Nanobody design against a Verrucomicrobiaceae carboxymuconolactone decarboxylase family protein

The target is a carboxymuconolactone decarboxylase family protein from Verrucomicrobiaceae, possibly just one domain of it. The binding site is a largely helical patch rich in acidic side chains, and the binder is a 122-residue nanobody (VHH).

Target sequence: MNQNSTALARLDPWKAAPEVFKAALALENAVKGFGIAPKLLEIIKLRASQINGCAHCINIHFNDAVKAGESLQRLNLLPVWRETPHLYTDAERAVLRWTESLTKLPSNHVSDEDYLEISSHFDEAEVARITLAIATINAWNRFGTAFLPAIPAA

Starting nanobody: QVQLVESGGGLVQAGGSLRLSCAASGRTSSIYNMGWFRQAPGKERDIVAAIKWKDGIAYYADSVKGRFTISRDNAKNTVYLQMNSLKPEDTAVYYCNAQTPKPGSGELEHSWGQGTQVTVSS

Modelled complex:
């Protein structure tokens, strides 16, 4: 008996409108082409997914980071990165701060201090690239939280 | 590398003023920004102000806006921080900072001065 008919499963938007997936994937592929350090991109994706509560996205990005050799301690403590500053570089902490600020937009004003922090670690072009990376994972998080795709058991 | 030397720190009463200076030497042609950070005991080092080296546009942390002014002298490779209306919570070690591009990357490298103590008594 297949138990995949959970109360959490909803529309499969990729099947219902394949052009939606193609658009999201085109944006994802653009971000992958920016040359952002892969470790940095994974902590952006994971942190945004944690804030937005996207279980599917958390699962994917945690597993991808583990496959890439990321520290389990860094991944486990990512939600509380402010309390463990020694586990992350200054540039990583600036990006985490920027990610949180831009993910919490409905409850948050992006402050001059947030902008100064990211701008002290990355030039203007790279700030723009990181910003699109954050927006892109936030877009994926909408699909994951709205449609609740099944998560395979390990 | 860029070397940075700060001066101008000291003890001052609340409401007073100080002017910090920072002279840059070495590979100064690659400087993208210069700025000031501060670190109070038991706290992380926080940005205070920064100035874009090419066009002189200045940015300030909210906690110092209207009280502090950052300025530059490109000919002397020197940045200044004029600190007015000082408060006890401004007490910290102030670090000069220069930011230069990493080759082949959008990341900026930081060069730091030795720090200068600013103490504001109530």

Numbering is sequential along each chain and follows no antibody scheme. The target site runs from a helix spanning Asp112 to His121, through a loop at Phe122 and Asp123, to Glu124 and Glu126 in the next helix, with Ala91 and Arg93 alongside. Nothing here is measured in the lab: every structure and outcome is a computed prediction. Each round makes one mutation in the current lead, which at first is the starting nanobody.

Round 1 makes E107M in CDR3, and predicted binding goes up. The binder's Glu107 lies against the target's Ala91 and Phe122. Methionine keeps only the Phe122 contact, and the binder's His110 stops packing against target His121. A flexible, nonpolar side chain probably suits the phenyl ring better than a carboxylate does, especially on an already acidic surface. E107M is carried forward.

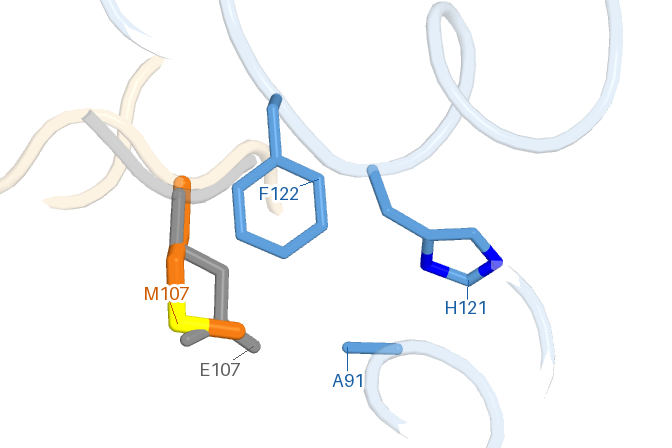
E107M with target Ala91, His121 and Phe122; in the close-ups the old side chain is gray, the new one orange and the target's residues blue. Only one of the repeated predictions is pictured each time, with dashes for its possible hydrogen bonds; the text counts only contacts that most of the models share.

Round 2 makes Y59L in CDR2, and modelled affinity improves over the current lead. Tyrosine and leucine both rest on the target's Tyr115 and Leu116, so the contacts alone do not explain the gain. The smaller, branched side chain may fit this hydrophobic patch more comfortably than a ring. Y59L joins the lead.

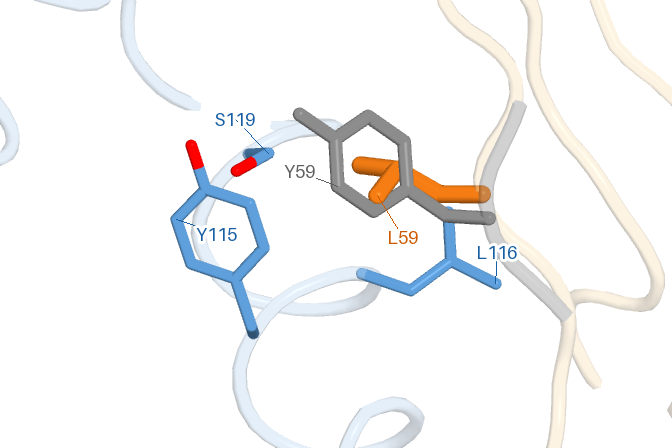
Y59L with target Tyr115, Leu116 and Ser119.

In round 3, with G106D in CDR3, predicted binding deteriorates sharply. The binder's Gly106 forms a backbone-to-backbone hydrogen bond with the target's Asp123. The variant cannot be placed on the target with confidence, so its contacts are unknown. Aspartate would bring negative charge close to target Asp123 and Glu126, and it also allows fewer backbone shapes than glycine. Either could disturb the loop, and Gly106 stays.

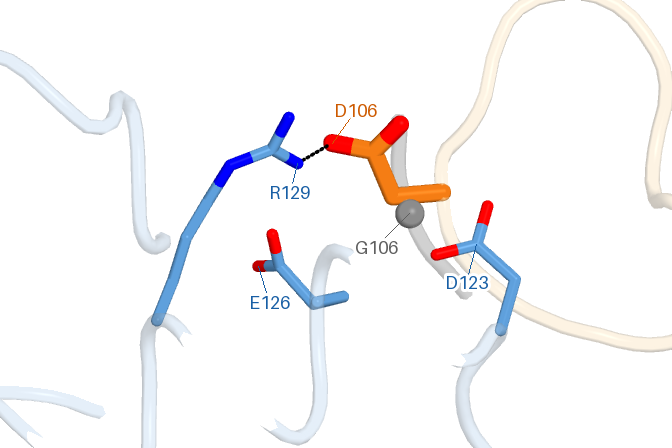
G106D with target Asp123, Glu126 and Arg129.

Round 4 compares Y32F in CDR1 with the current lead, and the predicted advantage goes to the lead. By this stage the binder's Tyr32 both lies against target Asp123 and hydrogen bonds to the backbone of target Glu124. Phenylalanine touches both residues but has no hydroxyl to make the bond. This suggests that the polar tip adds something the ring cannot supply alone.

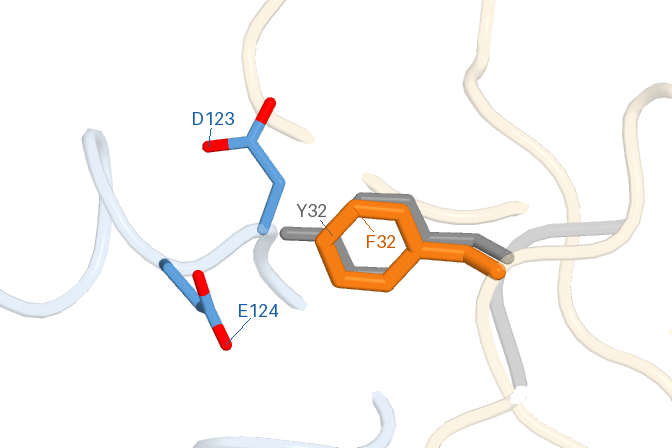
Y32F with target Asp123 and Glu124.

Round 5 makes H110S in CDR3, and the variant is predicted to bind far more loosely. The binder's His110 sits against target Ser120 and hydrogen bonds to its backbone, whereas serine holds no stable contact. Serine is polar too, but probably too short to span the gap. A backbone hydrogen bond gained between binder Asp62 and target Glu113 does not make up the loss, and His110 is kept.

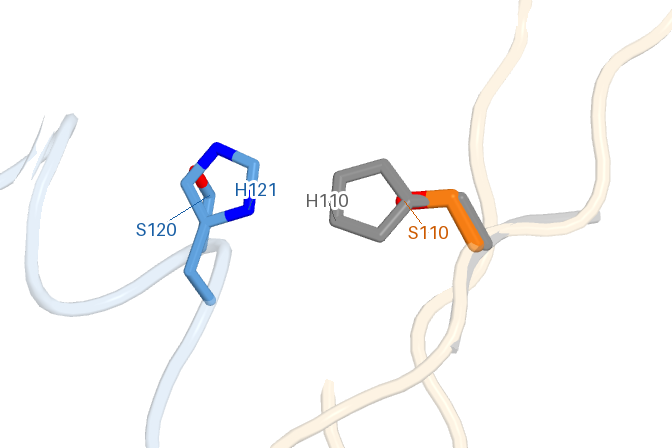
H110S with target Ser120 and His121.

Round 6 makes G106P, and computed binding goes down. Proline preserves glycine's backbone hydrogen bond with target Asp123 and adds contact with Glu126. Nearby, the binder's Leu108 loses its packing against target Asp123 and picks up Ser120, which suggests that the rigid ring shifts the loop. Both replacements for Gly106 fare worse, consistent with a need for a small, flexible residue here.

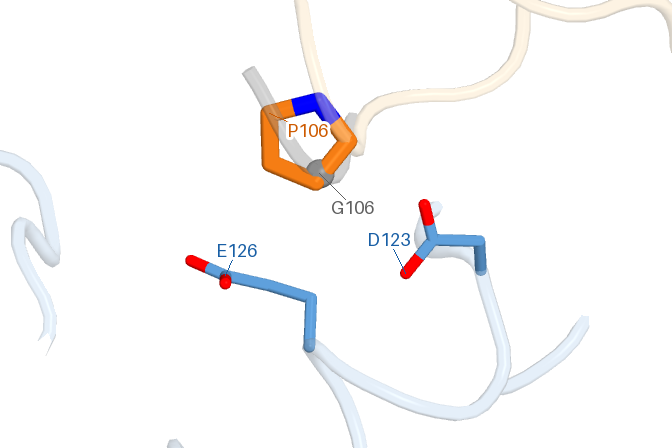
G106P with target Asp123 and Glu126.

In round 7, Y32S leaves predicted affinity lower than that of the current lead. Serine keeps neither tyrosine's packing on target Asp123 nor its bond to the Glu124 backbone. The neighbouring binder residue Asn33 also loses a hydrogen bond to the backbone of target Ser119. A hydroxyl seems to be of little use without a side chain long enough to deliver it.

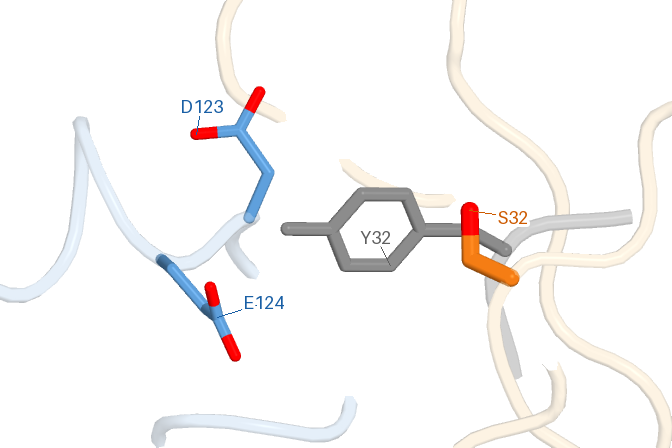
Y32S with target Asp123 and Glu124.

In round 8, with S105V in CDR3, modelled binding weakens. The binder's Ser105 only grazes target Asp123, and valine makes no lasting contact, so the interface offers little explanation. A branched, nonpolar residue may be less suited to this part of the loop or to solvent exposure. Ser105 remains.

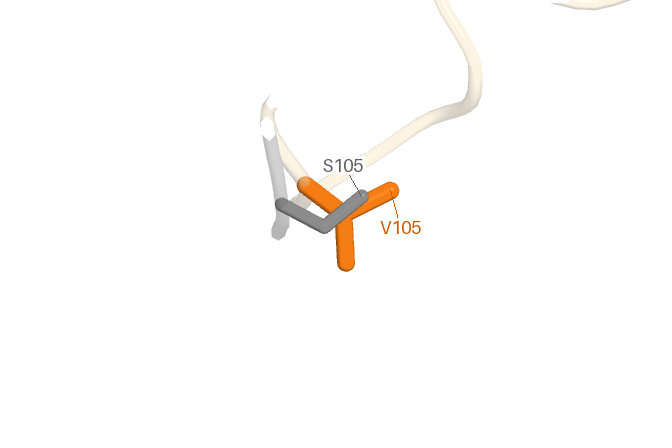
S105V, with no target residue close enough to be drawn.

Round 9 sets Y32W against the current lead, and the prediction favors the lead by a wide margin. Tryptophan still lies against target Asp123 but lacks tyrosine's bond to the Glu124 backbone, and binder Asn33 again loses its bond to target Ser119. The larger ring system may displace CDR1 while holding its own hydrogen bond donor in an unhelpful position.

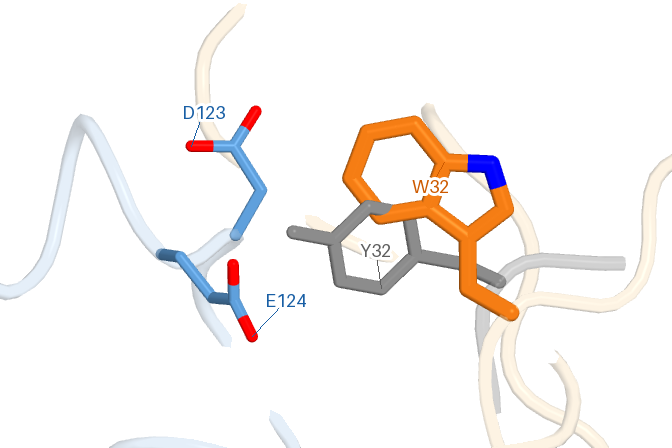
Y32W with target Asp123 and Glu124.

Round 10 makes A50F in CDR2, and the variant is predicted to bind more tightly. The binder's Ala50 hardly reaches target Leu116, while phenylalanine packs against it. The ring probably fills spare room and buries more of this hydrophobic side chain, which binder Ile47 and Leu59 also touch. A50F is carried forward alongside E107M and Y59L.

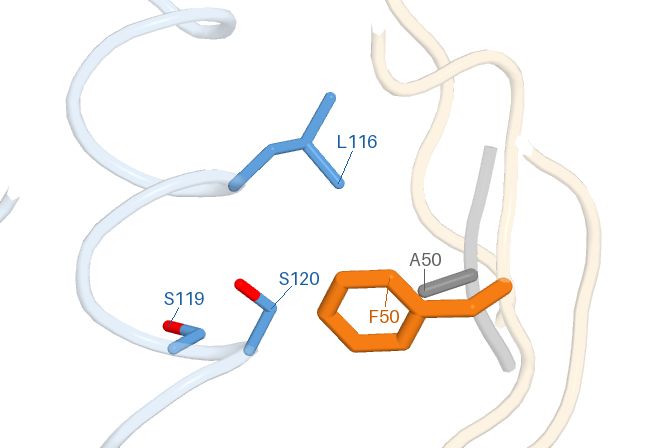
A50F with target Leu116, Ser119 and Ser120.

Round 11 makes Y32K, and predicted binding drops steeply. A positive charge might seem a natural partner for target Asp123 and Glu124, yet lysine settles on neither, and tyrosine's packing and hydrogen bond are both gone. The position appears to depend more on a well-placed ring and polar group than on opposite charge.

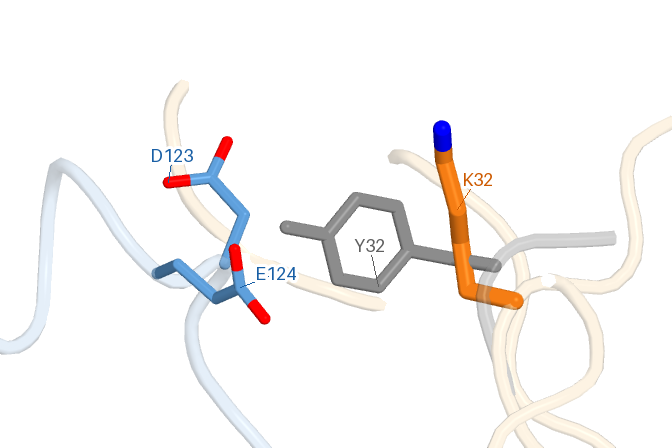
Y32K with target Asp123 and Glu124.

In round 12, Y32H leaves modelled affinity about level with the current lead. Histidine packs against target Asp123 as tyrosine does, and hydrogen bonds to Glu124, though no longer specifically to its backbone. A like-charge approach between binder Asp55 and target Glu124 also disappears. Among the replacements tried, only histidine keeps both the packing and a hydrogen bond, which may be why it holds level. With no gain, the lead retains Tyr32.

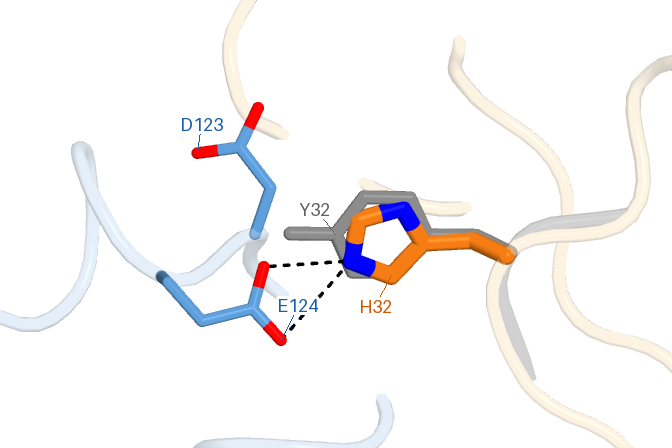
Y32H with target Asp123 and Glu124.

In round 13, with L59F, predicted binding declines. Phenylalanine touches target Tyr115 and Leu116 just as leucine does, and the unfavorable approach of binder Asp55 to target Glu124 goes away, so the contacts do not account for the decline. Leucine has now outperformed both tyrosine and phenylalanine, which points to a preference for a compact aliphatic shape. Leu59 stays.

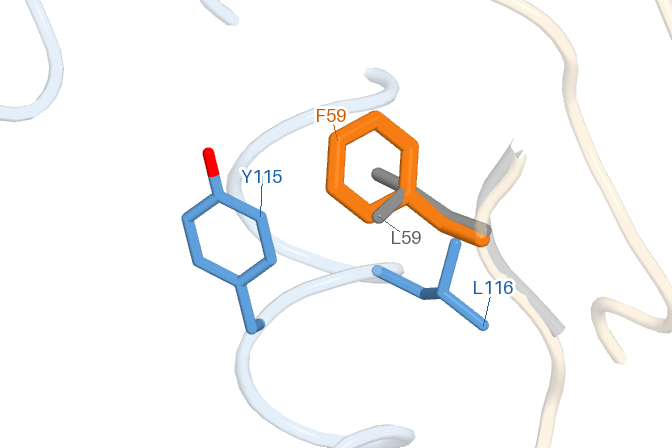
L59F with target Tyr115 and Leu116.

Round 14 compares Q99Y in CDR3 with the current lead, and the lead has a large predicted advantage. The binder's Gln99 rests against target Ser120, while the tyrosine variant yields no reliable bound structure. A bulky, rigid ring may not fit so close to the target helix, though this cannot be confirmed without a trustworthy model. Gln99 is kept.

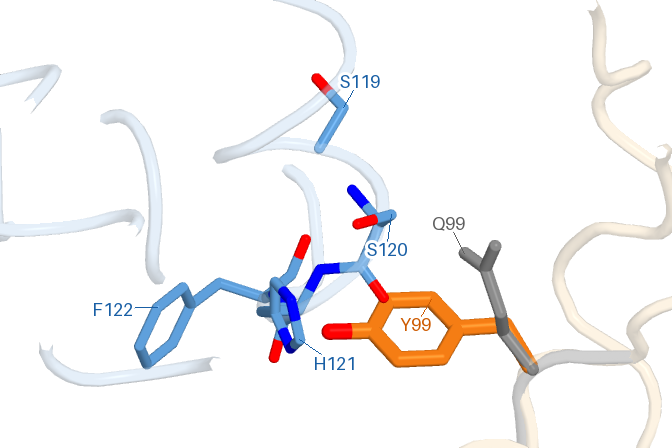
Q99Y laid onto the earlier design's pose, with target Ser119, Ser120, His121 and Phe122.

Round 15 makes K52Y in CDR2, and the variant is expected to bind more loosely. The binder's Lys52 forms a salt bridge with target Glu124 and a hydrogen bond with Tyr115, whereas tyrosine merely lies against Glu124. Binder Lys54 takes up a salt bridge with that glutamate and binder Asp55 no longer crowds it, but these changes do not compensate. Lys52 probably earns its place by serving both polar partners at once, and it stays.

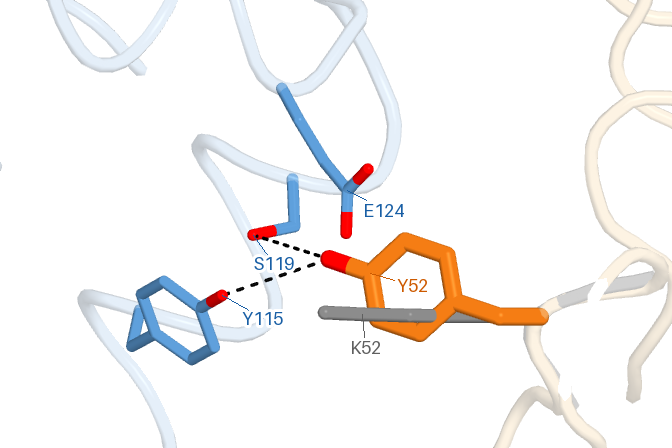
K52Y with target Tyr115, Ser119 and Glu124.

Round 16 makes L108I in CDR3, and computed binding falls a long way. Like leucine, isoleucine makes a backbone-to-backbone hydrogen bond with target His121 and packs against His121, Phe122 and Asp123, and it also touches Ser120. Elsewhere, binder Leu59 gains contact with target Asp112 and binder Asp55 no longer crowds target Glu124, but binder Tyr32 and Asn33 lose their bonds to the target backbone at Glu124 and Ser119. Branching nearer the backbone may shift the whole nanobody enough to loosen CDR1. Leu108 is retained.

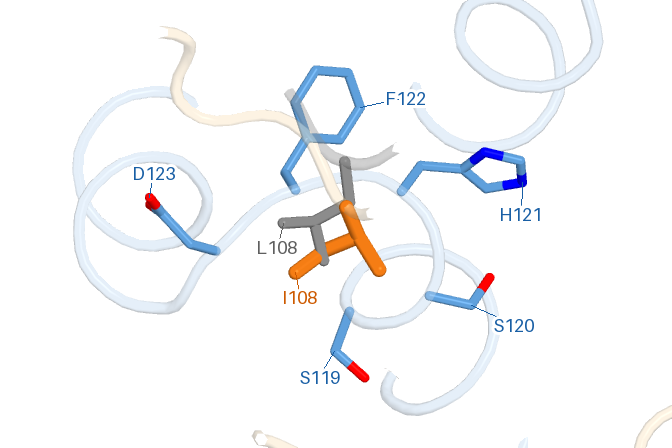
L108I with target Ser119, Ser120, His121, Phe122 and Asp123.

The best design overall is the lead from round 10, carrying A50F, Y59L and E107M. It is predicted to bind far better than the starting nanobody, and its interface is modelled with confidence.

Final nanobody: QVQLVESGGGLVQAGGSLRLSCAASGRTSSIYNMGWFRQAPGKERDIVAFIKWKDGIALYADSVKGRFTISRDNAKNTVYLQMNSLKPEDTAVYYCNAQTPKPGSGMLEHSWGQGTQVTVSS

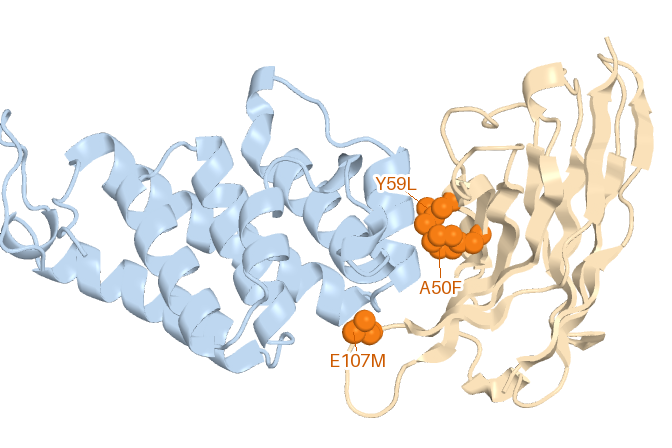
The whole final complex, with the target pale blue, the binder pale orange and the side chains that differ from the start as orange spheres.

For this target, the predictions favor nonpolar side chains matched in shape to its exposed hydrophobic residues. On the binder, that means an aromatic ring at position 50 against target Leu116, leucine at 59 against Tyr115 and Leu116, and methionine at 107 against Phe122. They also favor hydrogen bonds to the target backbone from Ser119 to Glu124, made by binder Tyr32, Asn33, Gly106, Leu108 and His110. Position 32 does best with a polar ring, tyrosine or histidine, and position 52 with a lysine that reaches target Glu124 and Tyr115. The framework adds salt bridges from binder Glu44 to target Arg93 and from binder Lys65 to target Asp112, though no round tests them.

The predictions argue against replacing the binder's Gly106, shortening His110, putting valine at 105 or isoleucine at 108, and placing tyrosine at 52 or 99 or an aromatic ring at 59. At position 32 they disfavor side chains that fail to both pack and hydrogen bond, including lysine, despite the acidic surface it faces.